# Side-chain choices in a minibinder for a Sphingomonas DUF6950 protein

The target is a DUF6950 family protein from Sphingomonas.

Target sequence: MHDLERRAQAVRATLSHWQGKPFAYGAVDCVKVGAWHLRQMGHHLTLGLAKAGTYRSAKGAKRALTKAGHDSVAAALLAGGLEQIPLAMALPGDLVLAEGSHGLESVGILIGNGAIAGFHEDAPDAGLQVIRLNSFAPVEAWRA

Starting binder sequence: MLSKEEAEKIAREIFEKDFGIKADDLTVEFDSEDKKAGVYKFKWNSKSNPELKKYIDELVIFYS

Modelled complex:
């Protein structure tokens, strides 16, 4: 399978799986979506995102990561064996991070044509959506 | 901050190194800039495998 096809299929699977699931910390959130998407890309994360535990808020998500041994989402990704890359080198299917509340990064999935799979704050009940890059403001990228 | 020329070089490197499309099979052309997002957008094609465009229509390069 060509890498472009593999990346496109993983993005499509992630969007299809998570759309229509209302946002809820600890169940349907960008960290959970990100971890799920990495498994579609062939990663076997056994630390950090997959073991974040139960939580119901952004502060709770941060505490769950800390309890799992990670100071941040980026730290969990590094511990899971992913490589941070320059944002300019990001490809469709890669993870992008932006600043979030309470010291927790926001996680998005880069889509081709300048979009991100992420949650739209104005439509949390719609689940995972395609959103514009300027609404997400990524600051770093991770090779999925 | 990347120039358009530097971003085009990166786009060519991605297709050649990450996607294995040889330089003589690859076309890359600047299409547009989205200043709000800080990206350059490049049209591309593989002469031998034109069907690959269906997976990614344009490559987007963050320049800021």
């Amino acid at each position: 399978m060509h890498d472009l096809e593999r990346r496109a299929q993983a993005v499509r699977a992630t969007l299809s799986h998570w759309q229509g699931k209302p946002f809820a910390y600890g169940a349907v959130d960008c960290v959970k979506v990100g971890a799920w998407h990495l498994r579609q890309m062939g990663h076997h994360l056994t630390l950090g995102l997959a073991k974040a535990g139960t939580y119901r808020s952004a502060k709770g998500a941060k505490r769950a990561l800390t309890k799992a041994g990670h100071d941040s989402v980026a730290a969990a990704l590094l511990a899971g064996g992913l490589e941070q890359i320059p944002l300019a080198m990001a490809l469709p299917g890669d993870l992008v991070l932006a600043e979030g509340s309470h010291g927790l990064e926001s996680v998005g999935i880069l889509i081709g044509n300048g979009a991100i799979a992420g949650f739209h704050e104005d439509a949390p009940d719609a689940g995972l959506q395609v959103i514009r890059l300027n609404s997400f403001a990524p600051v770093e990228a991770w090779r999925a | 901050m990347l120039s358009k020329e530097e971003a085009e070089k990166i786009a060519r490197e991605i297709f050649e190194k990450d996607f294995g499309i040889k330089a003589d099979d690859l076309t890359v052309e600047f299409d547009s800039e989205d200043k709000k997002a800080g990206v350059y957008k490049f049209k591309w094609n593989s002469k031998s495998n034109p069907e690959l465009k269906k997976y990614i229509d344009e490559l987007v390069i963050f320049y800021s």

However plausible they seem, the structures and binding effects described here are computed, not measured.

## The helical face of the binder

The first mutant carries D18→H in helix 1 of the binder and is predicted to bind far more tightly than the starting design. The aspartate rests against target L91. Histidine keeps that contact and adds a hydrogen bond to target D3, while binder F19 now reaches target R7 and binder L52 reaches target L4. A likely explanation is that the change removes a negative charge near an acidic target residue and offers the leucine a broader surface. This mutant becomes the parent sequence, on which further changes are made and against which they are judged.

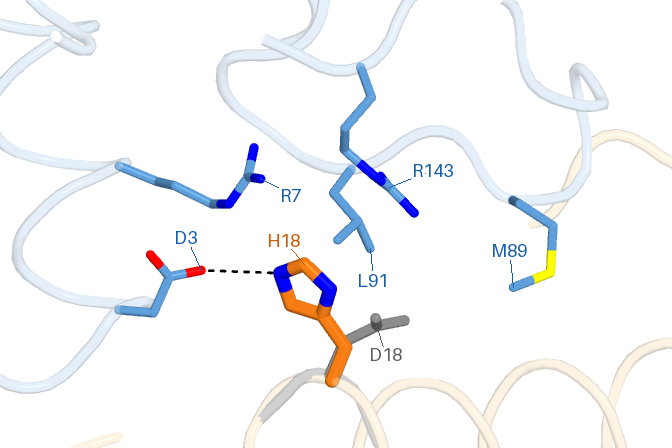
D18→H beside target D3, R7 and L91, with the old side chain in gray, the new one in orange and target residues in blue. Here and below, any dashes link polar atoms that lie close in one sampled model; the discussion ignores those that don't recur across predictions.

One turn back along the helix, I14→R sends computed binding sharply down. The isoleucine lies against target M89 and L91, whereas the mutant cannot be placed on the target with confidence. Arginine presumably brings a charge to a nonpolar patch that cannot compensate it for lost water. The parent sequence keeps I14.

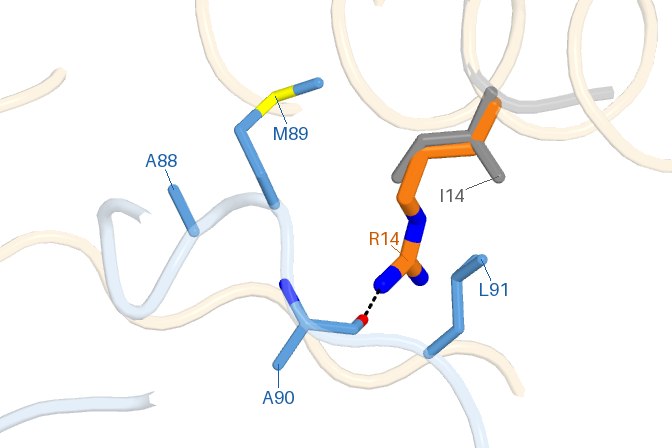
I14→R beside target A88, M89 and L91.

With Y55→R in helix 2, the binder ranks far worse than the parent sequence. The tyrosine spans L4, E5 and A8 on a target helix, and its replacement leaves no reliable model of the complex. Although arginine could in principle pair with target E5, the ring's coverage of the helix appears to matter more, and Y55 stays.

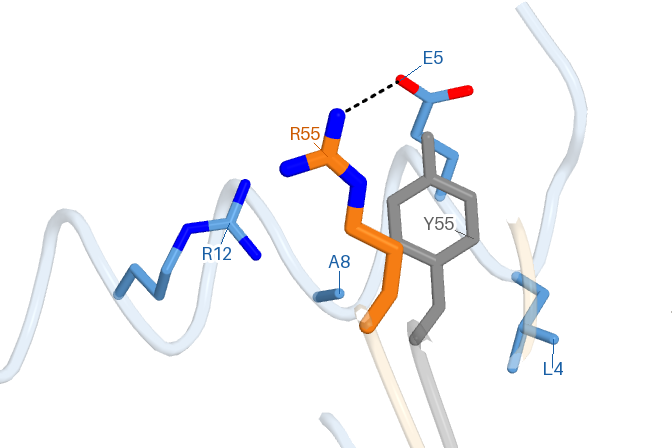
Y55→R beside target L4, E5 and A8.

## Contacts with the target's loops

The change V60→Q, in strand 3, is predicted to make the design bind more weakly. Valine sits against the target loop at N113 and G114. Glutamine lies along target G112 and N113 and forms hydrogen bonds to the backbone of target N113 and G114. These bonds may not repay the cost of immobilizing a flexible side chain and stripping water from its amide. V60 is retained.

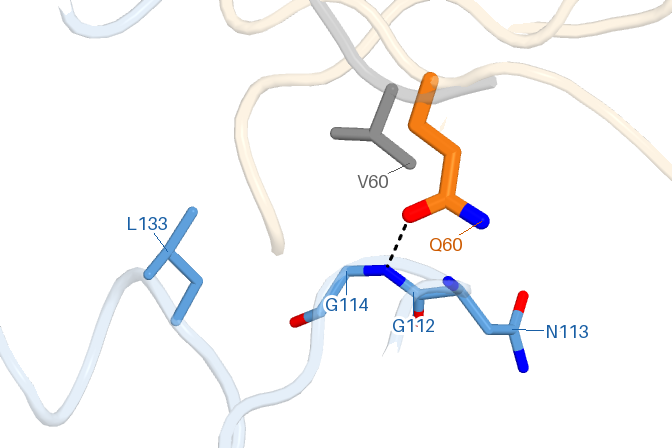
V60→Q beside target G112, N113 and G114.

Back in helix 1, H18→S ranks worse than the parent sequence. Histidine hydrogen-bonds to target D3 and leans on target L91, but serine only grazes them. Serine is uncharged, so the result suggests that avoiding a negative charge is only part of what this position needs: the side chain must also be large enough to reach the target. H18 remains.

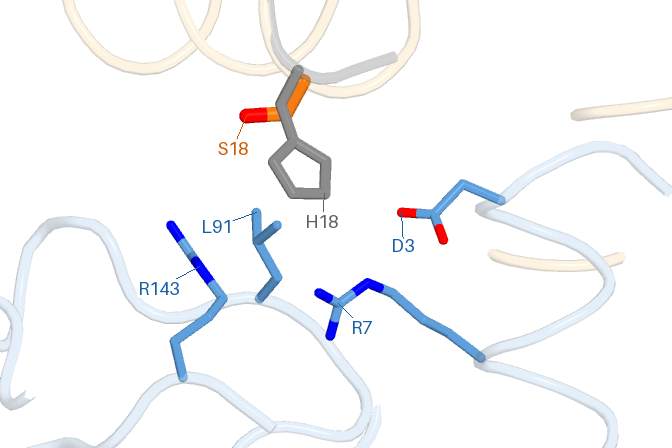
H18→S beside target D3 and L91.

The next mutant combines G38→P in a loop with L52→W in helix 2, and computed binding goes up. Neither glycine nor proline at position 38 makes a lasting contact with the target. Tryptophan meets target H2 and L4, just as leucine does, and elsewhere binder D57 settles against target N113 with a hydrogen bond. The larger ring may cover its partners more fully, or proline may stiffen the loop, but neither change is tested alone. Both enter the parent sequence.

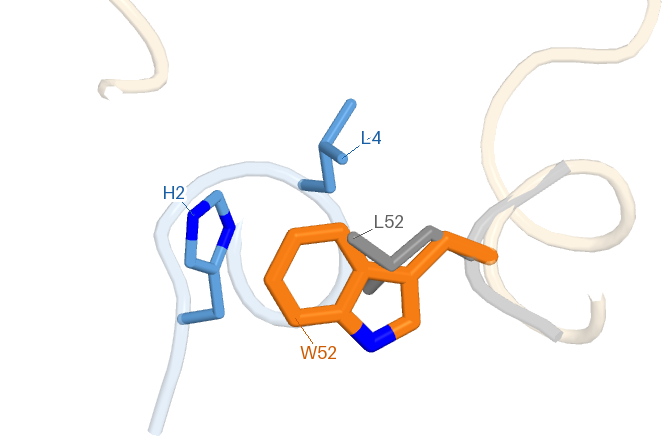
L52→W beside target H2 and L4.

## The end of strand 3

Making Y55→R in helix 2 together with F62→H in strand 3 gives a mutant that ranks far worse. In the parent sequence, Y55 covers target L4, E5 and A8, and F62 touches target L87, L133 and P138. With both rings exchanged for more polar groups, no dependable binding arrangement emerges. Y55→R is already very damaging alone in an earlier parent sequence, so the pair reveals little about histidine at position 62. Neither change is kept.

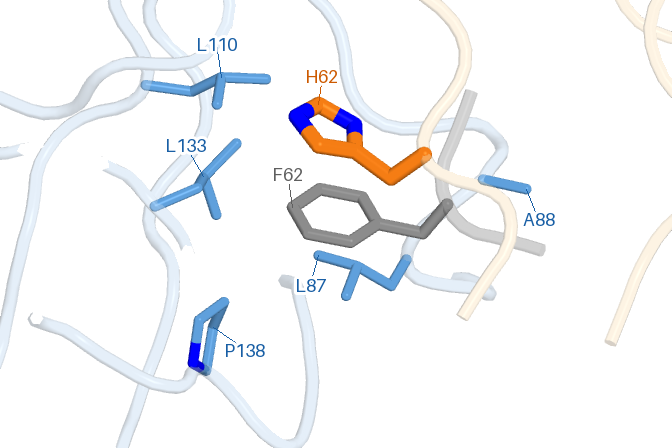
F62→H beside target L87, L133 and P138.

A mutant with the single change F62→I is predicted to bind more tightly. Isoleucine holds on to target L87 and L133 but gives up target P138. Elsewhere, binder I10 comes to rest on target A88, while binder K36 leaves target N134 and binder D57 loses its contact and hydrogen bond with target N113. These shifts do not clearly explain the gain, though a compact aliphatic side chain may fit the two leucines better than a flat ring. I62 joins the parent sequence.

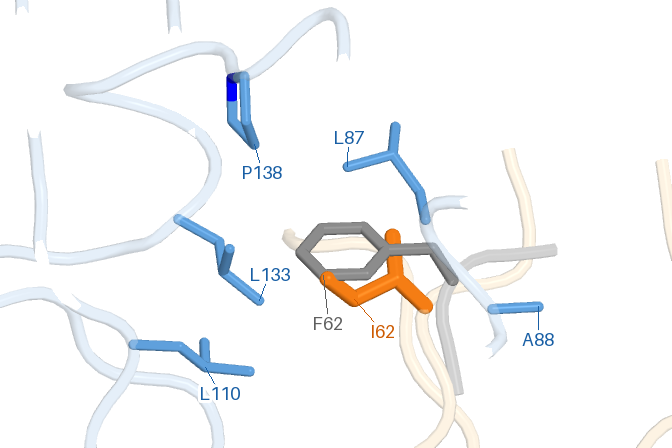
F62→I beside target L87, L133 and P138.

## Around the target's N-terminus and the binder's strand 2

Computed binding is essentially unchanged by H18→I. In this parent sequence, histidine hydrogen-bonds to target D3 and touches target L91 and R143. Isoleucine keeps only the leucine contact, and binder I10 slips away from target A88. The hydrogen bond thus appears dispensable. Read alongside aspartate and serine, the result points to a need for an uncharged side chain bulky enough to cover target L91. With no advantage to the change, H18 stays.

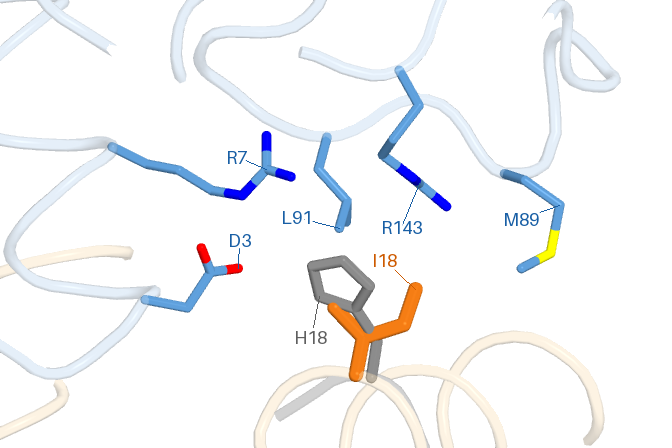
H18→I beside target D3, L91 and R143.

At the neighboring position in helix 1, F19→Y ranks worse. Phenylalanine nestles among target H2, D3, L4, R7 and L91, with a backbone hydrogen bond to target H2. Tyrosine preserves most of this but loses target R7, and binder W44 loses target L4. The two side chains differ only by a hydroxyl, which suggests a snug site with little tolerance for added length or polarity. The parent sequence keeps F19.

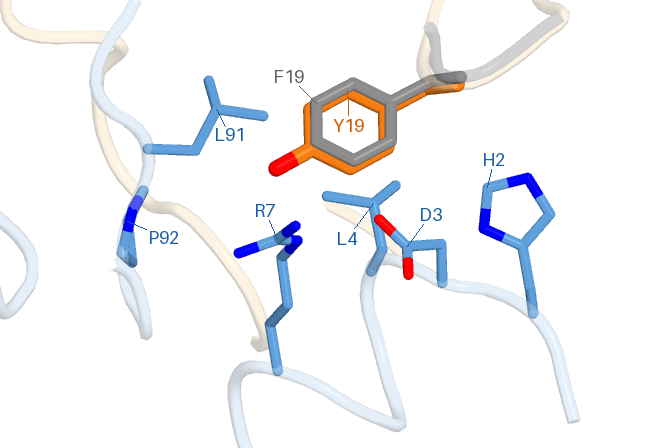
F19→Y among target H2, D3, L4, R7 and L91.

In strand 2, K41→N ranks about level with the parent sequence. The lysine merely brushes target N113, and asparagine has no consistent partner on the target. A position so lightly engaged probably has little to lose, and the change is not adopted.

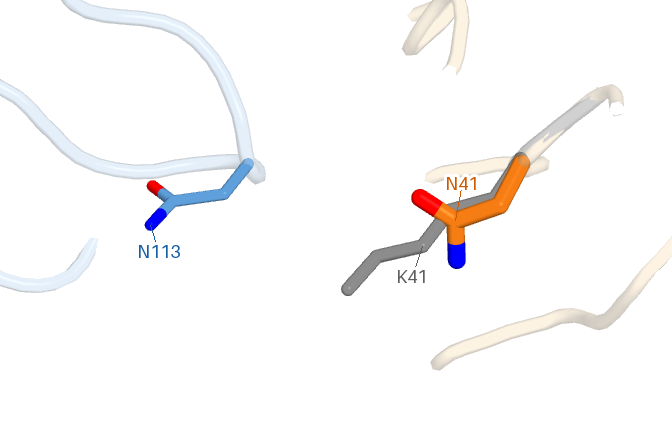
K41→N near target N113.

The double mutant carrying F19→R and Y55→N is predicted to bind far more weakly. Arginine retains the backbone hydrogen bond to target H2 and still touches target H2 and L4, but no longer target D3, R7 or L91. Asparagine fails to hold the target helix that Y55 covers. The disturbance spreads: binder I14, H18 and W44 lose target M89, R143 and L4, respectively, although binder I10 gains target M89 and binder H18 gains target L4. Loss of aromatic surface is the likely cause, but the share due to each change is unknown. Both are discarded.

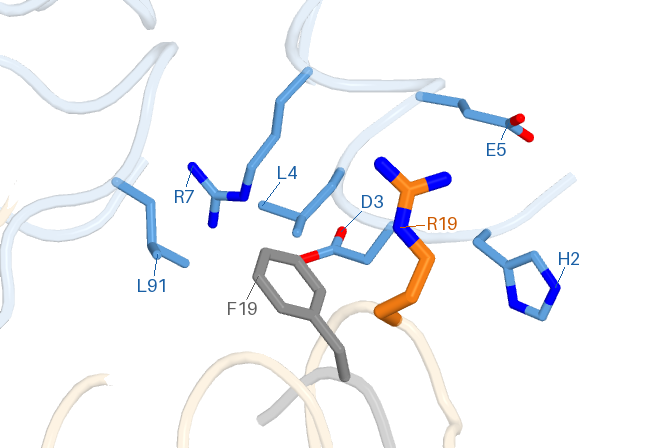
F19→R among target H2, D3, L4, R7 and L91.

## Aliphatic and aromatic contacts across the interface

The change I14→L in helix 1 leaves computed binding about where it is. Leucine meets the same partners as isoleucine, target M89 and L91. Compared with the arginine mutant, this suggests that hydrophobic character matters more here than where the side chain branches. The parent sequence continues with I14.

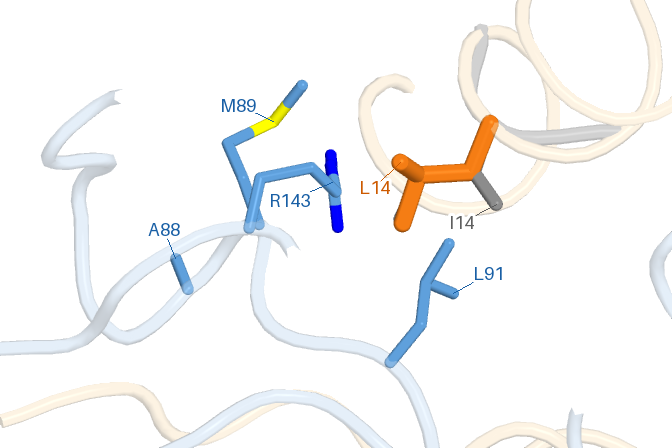
I14→L beside target M89 and L91.

With V60→T in strand 3, the design is predicted to bind about as tightly as before. Threonine stays against target N113 but lets go of target G114, which binder V39 now touches, and binder D34 gains a salt bridge with target R132. Threonine has nearly the shape of valine, whereas the less favorable glutamine is longer, so compactness seems more important than polarity at this position. V60 is left in place.

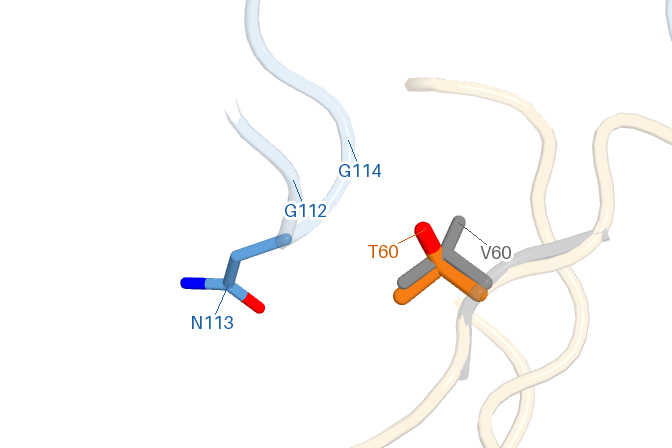
V60→T beside target G112, N113 and G114.

In the loop after helix 2, I56→T brings computed binding down. Isoleucine bridges target L4 and P92, while threonine makes only glancing contact with the leucine. Here threonine shortens the side chain and sets a hydroxyl near nonpolar partners, which may explain why it is less acceptable than at position 60. I56 is retained.

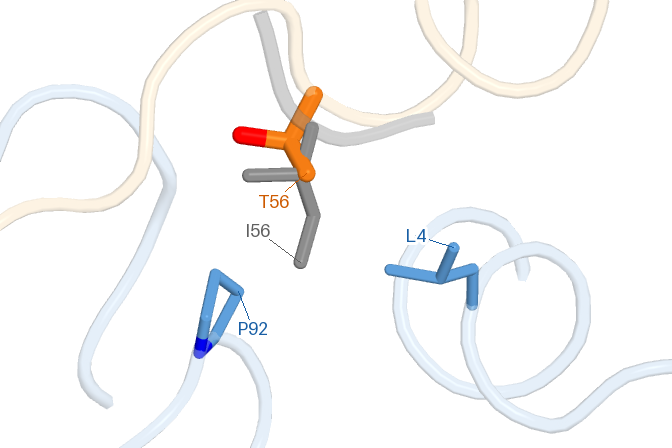
I56→T beside target L4 and P92.

The mutant with I10→V in helix 1 ranks much the same as the parent sequence. Isoleucine rests on target A88, and the shorter valine just skims target A88 and M89. Binder W44 also loses its contact with target L4. Neither lost contact appears to contribute much, and the change is not carried forward.

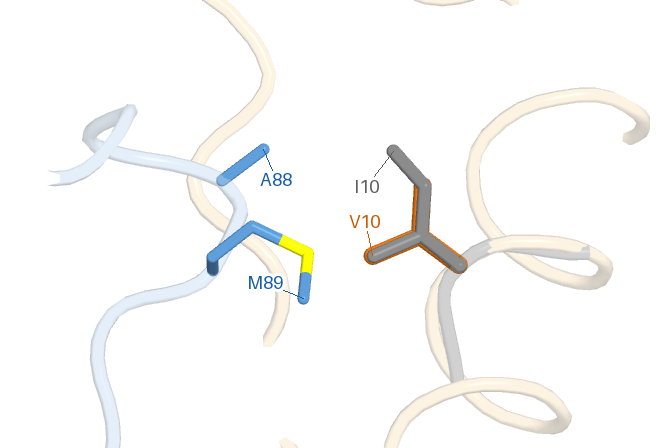
I10→V beside target A88 and M89.

When strand 3 receives L59→Y, computed binding goes down steeply. Leucine only just reaches target L91. Tyrosine makes fuller contact with it, but binder F19 loses target R7. The contacts alone do not account for so large a drop. One possibility is that the bulky ring crowds the binder's core or the other side chains gathered around target L91. The parent sequence keeps L59.

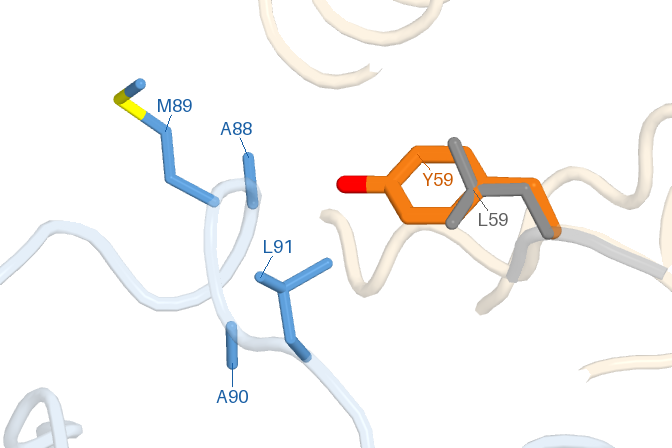
L59→Y beside target A88, M89 and L91.

A mutant with F19→H in helix 1 is predicted to bind much more weakly. The backbone hydrogen bond to target H2 survives, but of the residues surrounding phenylalanine, histidine lies against only target L4. A new hydrogen bond between binder H18 and target R7 does not make up the difference. The smaller, more polar ring probably fills this site poorly, even though the same ring is favorable one position earlier. F19 stays.

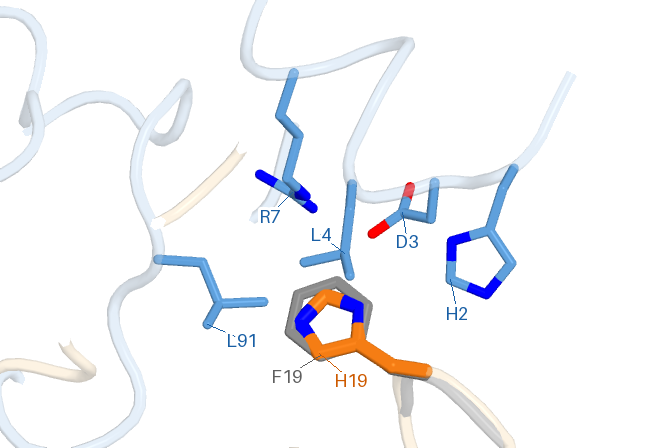
F19→H among target H2, D3, L4, R7 and L91.

## The interface as a whole

The best design carries D18→H, G38→P, L52→W and F62→I. It ranks far better than the starting design, and its interface is predicted with confidence.

Final binder sequence: MLSKEEAEKIAREIFEKHFGIKADDLTVEFDSEDKKAPVYKFKWNSKSNPEWKKYIDELVIIYS

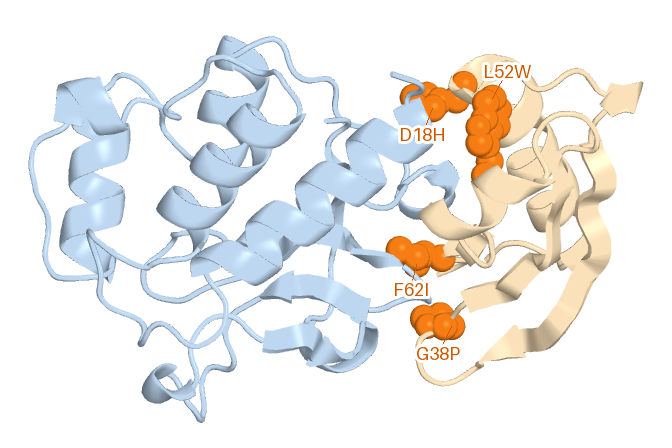
The whole final complex, with the target in pale blue, the binder in pale orange and the side chains that differ from the start as orange spheres.

The predictions favor a binder that covers target L4 and L91 and their neighbors with well-fitted, largely nonpolar side chains. Binder positions 14, 19, 55 and 56 appear to carry this interface. Position 14 takes isoleucine or leucine against target M89 and L91, and position 19 prefers phenylalanine even to other aromatic rings. Position 55 favors tyrosine along the target's N-terminal helix, and position 56 favors an isoleucine that reaches both target L4 and P92.

Around this center, the predictions favor a sizable uncharged residue such as histidine or isoleucine at binder position 18, a compact valine or threonine at 60, and isoleucine over phenylalanine at 62. Proline at 38 and tryptophan at 52 are supported only as a pair, while positions 10 and 41 tolerate the changes tried.

The choices to avoid are arginine at binder positions 14 and 55, more polar side chains at 19 and 56, aspartate or serine at 18, a bulky tyrosine at 59 and a long glutamine at 60. On this target, the predictions reward shape and nonpolar coverage more consistently than added hydrogen bonds.